# Editing a nanobody against a DUF1850 protein

The target was a DUF1850 domain-containing protein from Alcaligenaceae.

Target sequence: MLGLTAFIIWPQERLKISFQDQTCYLNESEFSLRWRHSVELQDWQEHYYLSSGQLLLDASYLQSFGAGTPSDGETIVAPEGFVGLRSQVILPALHWIVSANMQGRIISPQGSWEIYRLVPDYTEITIEPKKNFRPFFWLGKNCYDYGYFSDDYRE

Starting nanobody, numbered sequentially rather than by an antibody scheme: EVQLVESGGGLVQPGGSLRLSCAASGFTIDDIDHIGWVRRAPGKGEELVARIYPFPSVTSYADSVKGRFTISADISKNTAYLQMNSLRVEDTAVYYCARLELDIDTVRYYVDYWGQGTLVTVSS

Modelled complex:
Amino acid sequence: MLGLTAFIIWPQERLKISFQDQTCYLNESEFSLRWRHSVELQDWQEHYYLSSGQLLLDASYLQSFGAGTPSDGETIVAPEGFVGLRSQVILPALHWIVSANMQGRIISPQGSWEIYRLVPDYTEITIEPKKNFRPFFWLGKNCYDYGYFSDDYRE
Amino acid sequence: EVQLVESGGGLVQPGGSLRLSCAASGFTIDDIDHIGWVRRAPGKGEELVARIYPFPSVTSYADSVKGRFTISADISKNTAYLQMNSLRVEDTAVYYCARLELDIDTVRYYVDYWGQGTLVTVSS
């Protein structure tokens, strides 16, 4: 008998982030994209959850300085200075173009990543769920190892 | 007035089960609100044990309870539940129902409304 039971394998999802010829991973189940939307320097933010092999766009937050935002959407609680809008869009992956003009950043509990500083202007960033088994989470480079993360979050 | 009322705590032996309930009033636990369970044990800080975003149902768990605890919600009763199985002595704590709000600058959650807490004691 050759037999031992197969190794018990616990799949866990994480975020795979691709840009140019490089790929890295974040071991997080949620994140936000934040960027400058207009010449008036208004920040926009989208918040995503990783669920069942897909991305759920849950909410958008739009910085407002007194001009009304669309009133036709379902509003949600938001910090002062922002209008929150409910969204429930399910996506298999994100394709996000970043540049110095929009200053795109990826925010997670691990920190704020100013990825627009890492790549040339108009680089496409792909973000997608990736299932990996727990003993192999360190396979592949951690996005935290690239530059332009906030040092306060890396401590 | 927002209120969160917990019930279902008590004394149980290791390996046992308990089900906690959190009845909400003053708001609906609709698909925007996050409801969670935070526990405080002696000599330990606060731990977010479980969180649910009820629709579409998205849940998350602390590593210490994953596979043993299940959070759920019944929107028609405006109530959230925490099913606790395979309880261990280290699960002994006061368990609080909490309404959570996202800090968009850090992508971390904070409690904006707390329940009164219910004591869970796991002891032989």

Every structure and outcome here is computational: a prediction, not an assay, decided each verdict.

## Round 1: I104T, R108Y, Y109W

I104T, R108Y and Y109W were worth a look, because they were predicted to impair binding severely. In the starting CDR3, Ile104 nestled against target Gln45, Tyr61, Pro79 and Phe82, Arg108 hydrogen-bonded to the target's Pro109 backbone, and Tyr109 to target Glu30 and Tyr49. The variant could not be placed reliably. Threonine's smaller nonpolar surface and tryptophan's lack of a hydroxyl were plausible costs.

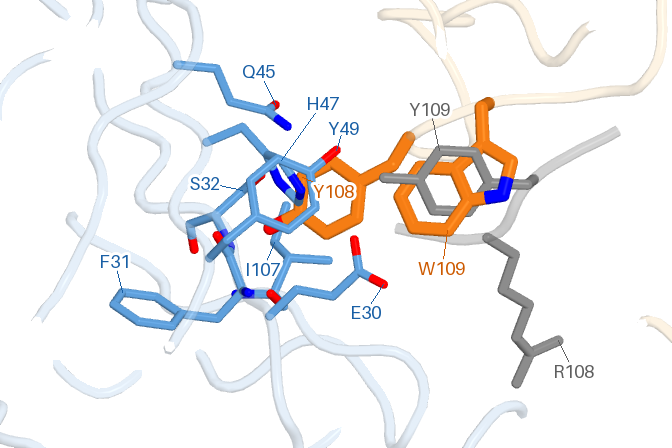
Y109W and R108Y laid onto the lead's pose, with old side chains gray, new ones orange, and target residues, including Glu30 and Tyr49, blue. These views use one predicted model apiece and draw its polar contacts as dashes; the text counts only contacts that most of the models share.

## Round 2: I32Y, L102I, V107L

According to the prediction, I32Y, L102I and V107L made the binder far worse at holding the target. Ile32 in CDR1 had touched target Ile76 and Arg86. In CDR3, Leu102 had rested on target His47, and Val107 on target Glu30, Ile107, Ser108 and Pro109. No dependable pose emerged. Both CDR3 swaps stayed hydrophobic, so shape may have mattered.

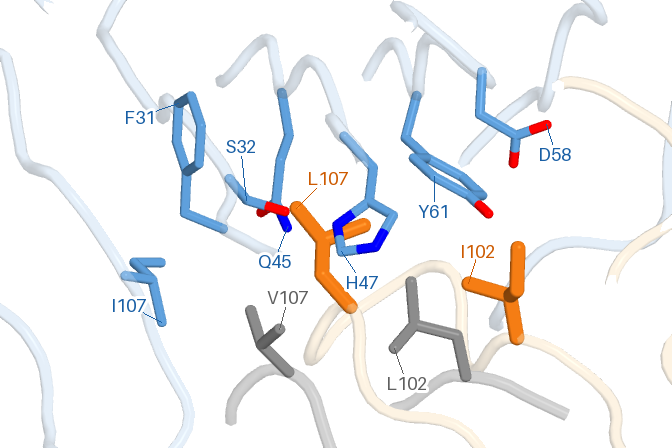
V107L and L102I overlaid on the lead's pose, near target His47 and Ile107.

## Round 3: I32W, F55D, I104Y

Versus the current lead, the I32W, F55D, I104Y variant was predicted to be the weaker binder. Large rings replaced two aliphatic contact residues, while Phe55 in CDR2, which had only grazed target Gln88, became an acid. With the binding geometry uncertain, the contacts could not single out a cause.

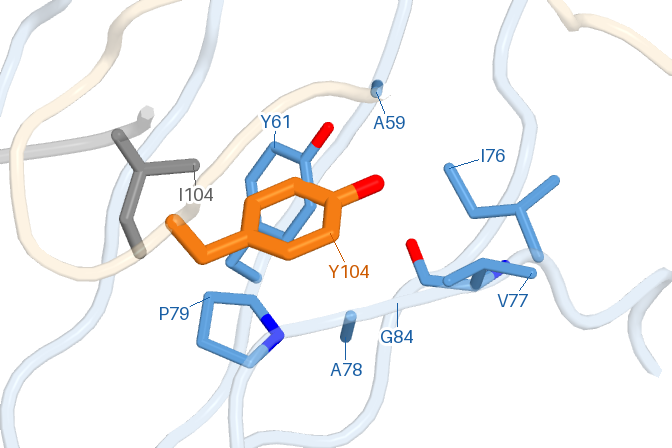
I104Y overlaid on the lead's pose, near target Tyr61 and Pro79.

## Round 4: D31Y, R51I

Introduced into the binder, D31Y and R51I gave a badly compromised predicted affinity and no trustworthy pose. Asp31 in CDR1 had merely brushed target Arg86, but Arg51 in CDR2 had formed a salt bridge with target Glu30. Isoleucine cannot pair with a carboxylate, making it the likelier problem. The starting design remained the lead.

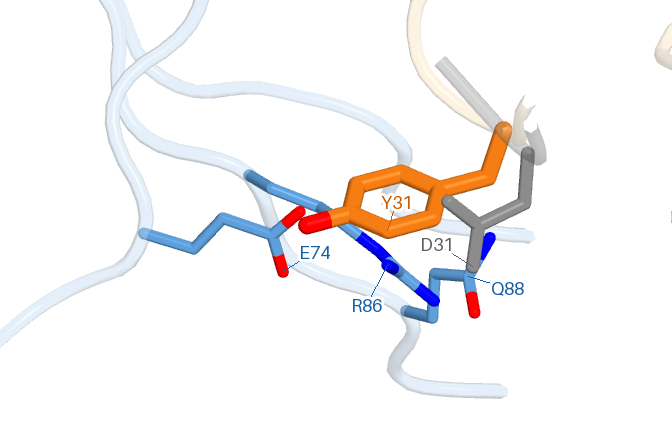
D31Y overlaid on the lead's pose, near target Glu74, Arg86 and Gln88.

## Round 5: V58I, E101R

V58I and E101R deserved attention, because they improved predicted binding. In CDR2, Ile58 kept valine's contact with target Tyr49 while adding a carbon. In CDR3, Glu101 had lacked a steady partner, whereas Arg101 reached target Val77, perhaps thanks to its longer side chain. Binder Arg108 also picked up target Tyr153. Both edits were carried forward.

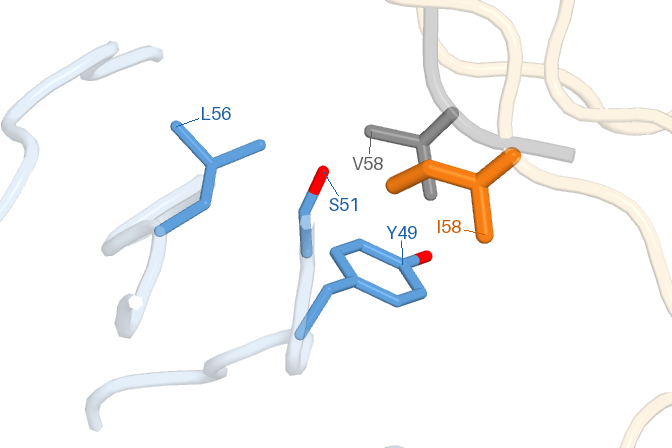
V58I beside target Tyr49, Ser51 and Leu56.

## Round 6: I32N, I104L, R108K

In the prediction, I32N, I104L and R108K made the binder better at holding the target. Asn32 kept target Ile76 and added Val77. Leu104 preserved isoleucine's packing and its backbone hydrogen bond to target Gln45, and binder Phe55 settled against target Gln88. Lys108 still touched target Pro109 but lost the hydrogen bond there and the contact with target Tyr153. The gains apparently outweighed those losses, and all three edits entered the current lead.

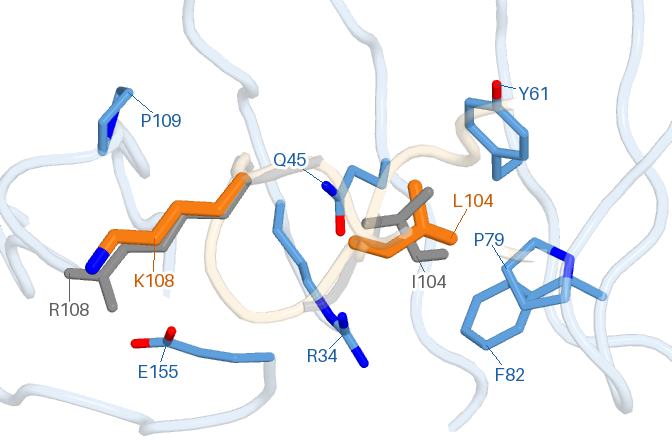
I104L and R108K with target Gln45, Tyr61, Phe82 and Pro109.

## Round 7: N32V, K108F, Y109H

Against the current lead, the N32V, K108F, Y109H variant was modelled as a far weaker binder, with no clear placement. Asn32 had touched target Ile76 and Val77, and Lys108 target Pro109. Histidine, being shorter than tyrosine, may have failed to reach target Glu30 and Tyr49, the hydrogen-bond partners of binder Tyr109.

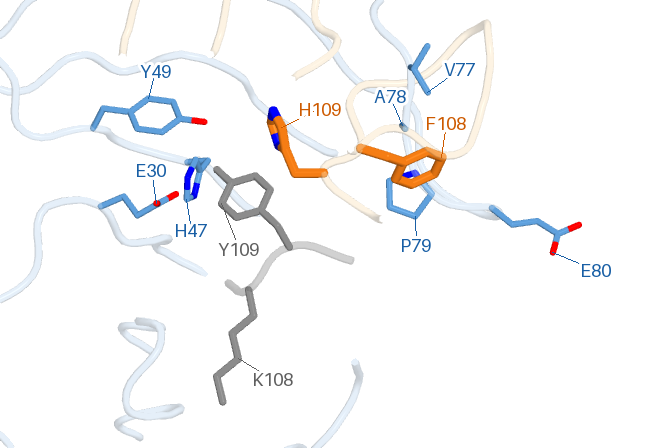
Y109H and K108F overlaid on the lead's pose, near target Glu30, His47 and Tyr49.

## Round 8: D31E, L102Q, Y110L

With D31E, L102Q and Y110L introduced, computed affinity fell sharply and the pose became uncertain. Asp31 had held target Arg86 through packing and a backbone hydrogen bond, while Tyr110 in CDR3 had no lasting contact. Glutamine put a polar amide where Leu102 had met the ring of target His47, a possible mismatch.

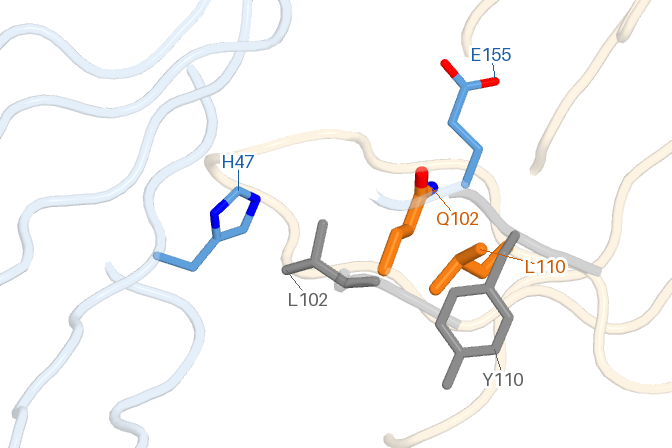
L102Q and Y110L overlaid on the lead's pose, with target His47 and Glu155.

## Round 9: N32D, L104I, K108R

N32D, L104I and K108R merited a look, because they impaired predicted binding. Ile104 kept leucine's partners, Arg108 regained its hydrogen bond to the target's Pro109 backbone, and Asp32 added one to the target's Val77 backbone. These contacts did not explain the decline: more hydrogen bonds need not mean a better design.

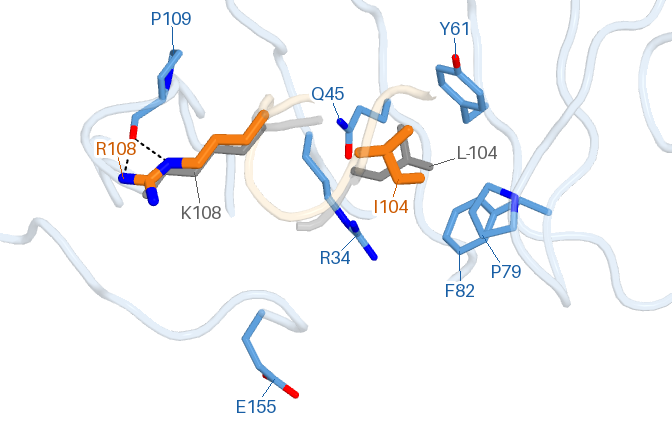
L104I and K108R with target Tyr61, Pro79, Phe82 and Pro109.

## Round 10: R101Y, L102H

According to the prediction, R101Y and L102H left the binder much worse at holding the target. These CDR3 neighbours had leaned on target Val77 and His47 respectively, and the variant found no convincing pose. Rigid rings may have fitted poorly where more flexible side chains had sat.

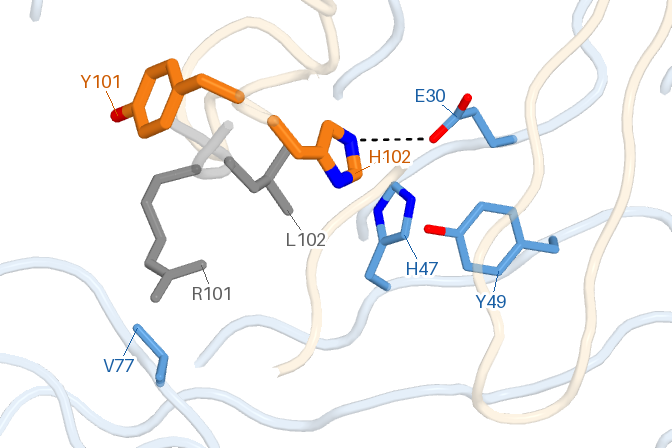
L102H and R101Y with target His47, Tyr49 and Val77.

## Round 11: N32S, P56A, L104W

Versus the current lead, the N32S, P56A, L104W variant was expected to bind about equally well. Trp104 kept leucine's contacts and added target Arg34, suggesting room for a large ring. Ser32 traded target Ile76 and Val77 for a hydrogen bond to target Arg86, which binder Phe55 now touched too. In CDR2, Ala56 lost most of proline's contact with target Leu56. Gains and losses may have cancelled, and the lead stayed.

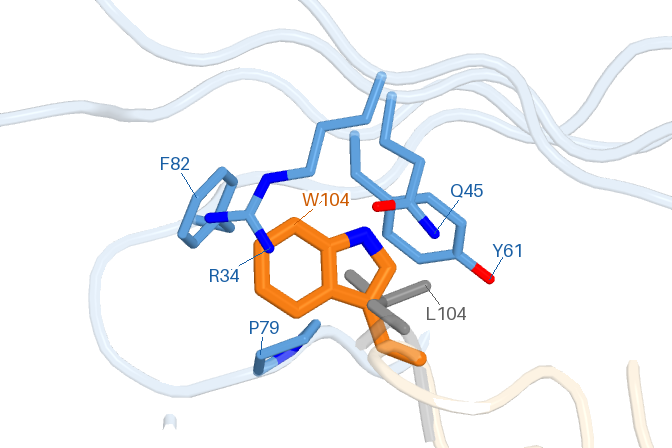
L104W among target Arg34, Gln45, Tyr61, Pro79 and Phe82.

## Round 12: L102I, D103R, V107H

Introduced into CDR3, L102I, D103R and V107H greatly reduced predicted affinity, leaving the pose unresolved. Asp103 had no stable partner, but Leu102 had covered target His47, and Val107 had fitted against target Ile107, Ser108 and Pro109. A bulkier, more polar histidine may have suited that last patch poorly.

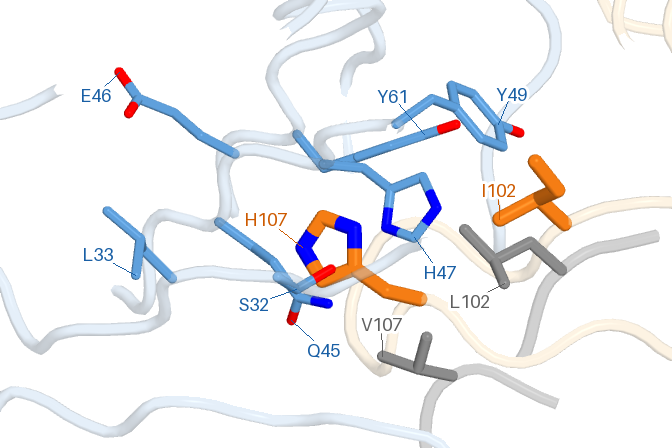
V107H and L102I overlaid on the lead's pose, near target Ser32, Gln45 and His47.

## Round 13: D103Q, D105E

D103Q and D105E were instructive, because they severely impaired predicted binding. Asp105 in CDR3 had formed a salt bridge with target Arg34. Glutamate kept the charge, yet no reliable pose resulted. Its extra length may have misaligned the pair, or binder Asp103 may have helped shape the loop.

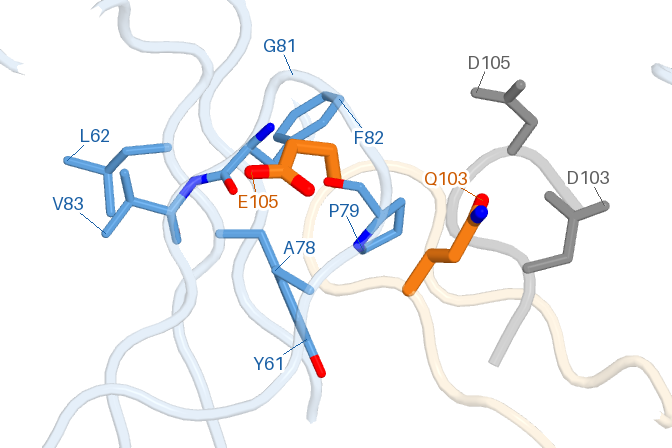
D105E and D103Q overlaid on the lead's pose, near target Tyr61, Pro79 and Phe82.

## Round 14: R51Q, D105P, V107E

As modelled, R51Q, D105P and V107E made the binder far worse at holding the target. The edits removed the charged partners of target Glu30 and Arg34 and put an acid where valine had met target Ile107. Proline may also have distorted CDR3, but without a credible pose these remained inferences.

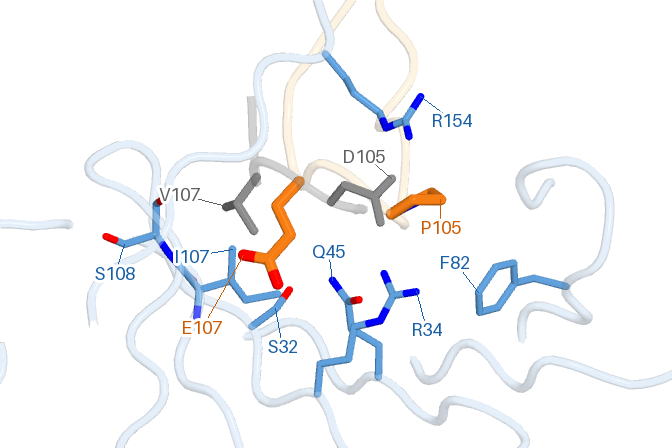
V107E and D105P overlaid on the lead's pose, near target Arg34, Ile107 and Ser108.

## Round 15: N32D, Y53R, R101E

Compared with the current lead, the N32D, Y53R, R101E variant was predicted to bind about as well. In CDR2, Tyr53 had hydrogen-bonded to target Asp58 and Arg86. Arg53 formed a salt bridge with the former but sat near the latter's like charge, which binder Asp32 may have offset through its own bridge to target Arg86. Glu101 nearly lost target Val77, binder His34 its hydrogen bond to target Tyr49 altogether, and binder Phe55 its packing against target Gln88. The lead was unchanged.

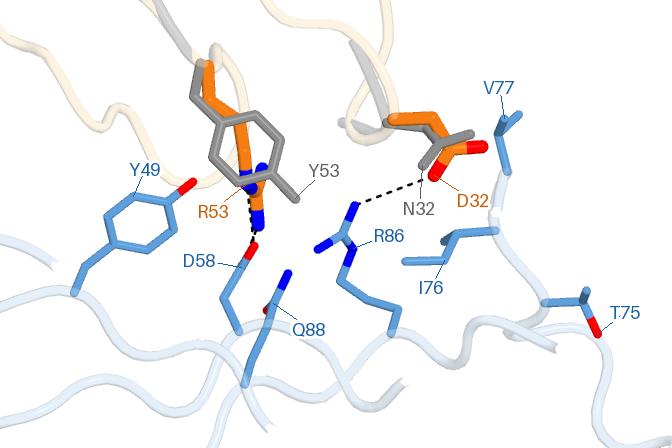
Y53R and N32D with target Asp58, Ile76 and Arg86.

## Round 16: F55Y, P56L, K108R

Introduced into the binder, F55Y, P56L and K108R gave an improved predicted affinity. Tyr55 kept phenylalanine's packing against target Gln88 and added a hydrogen bond to it. Binder Leu56 touched target Leu56, as proline had, and also reached target Tyr49. Arg108 recovered target Tyr153 and the hydrogen bond to the target's Pro109 backbone. Each edit extended an existing contact, which plausibly helped, and all three were kept.

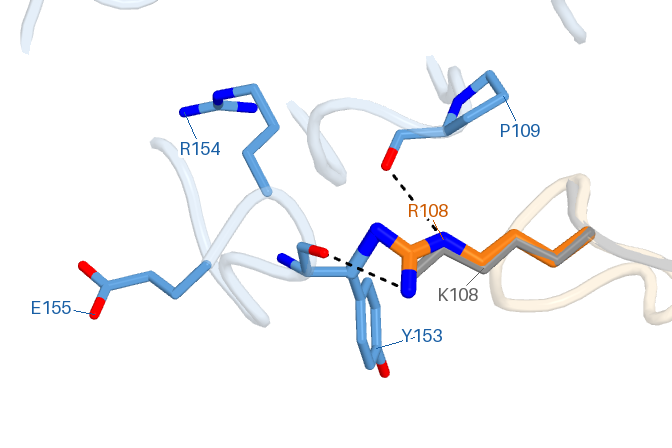
K108R beside target Pro109 and Tyr153.

## Round 17: N32F, Y55D, Y109H

Versus the current lead, the N32F, Y55D, Y109H variant was computed to be the weaker binder. His109 lost tyrosine's hydrogen bonds to target Glu30 and Tyr49. Phe32 exchanged asparagine's bond to the target's Val77 backbone for packing against target Asp58, Ile76 and Arg86. Asp55 formed a salt bridge with target Arg86 but approached the like charge of target Asp58, and binder Asp31 lost its hold on that arginine. New packing elsewhere apparently did not compensate, and the edits were dropped.

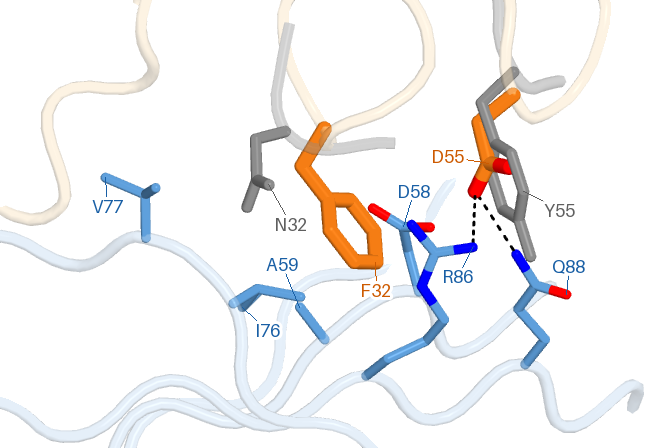
N32F and Y55D with target Asp58, Ile76, Arg86 and Gln88.

## The best design and what the target wants

The best design came from round 16 and was predicted to bind far better than the start. It carried I32N, F55Y, P56L, V58I, E101R and I104L.

Final sequence: EVQLVESGGGLVQPGGSLRLSCAASGFTIDDNDHIGWVRRAPGKGEELVARIYPYLSITSYADSVKGRFTISADISKNTAYLQMNSLRVEDTAVYYCARLRLDLDTVRYYVDYWGQGTLVTVSS

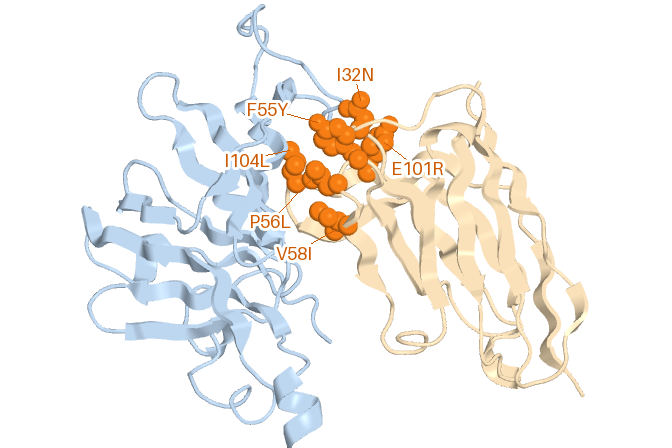
The final complex, with the target pale blue, the binder pale orange, and side chains that differ from the start as orange spheres.

Edits always came in groups, so preferences at single positions are inferences. In CDR3, the predictions favored a hydrophobic residue at 104 against target Tyr61, Pro79 and Phe82. Leucine, isoleucine and tryptophan all fitted, while threonine and tyrosine appeared only in losing variants. They also favored Leu102 on target His47 and a compact Val107 beside target Ile107. Arginine or lysine served at 108.

The favored polar anchors were binder Arg51 with target Glu30, binder Asp105 with target Arg34, and binder Tyr109 with target Glu30 and Tyr49. Around them, the best design set aliphatic residues at 56 and 58 against target Tyr49, Tyr55 against target Gln88, Asn32 and Arg101 against target Val77, and Asp31 and Tyr53 against target Arg86.

The predictions argued against disturbing binder positions 51, 102, 105, 107 and 109. Every variant that altered one of them fared worse, even when the swap preserved charge or hydrophobicity.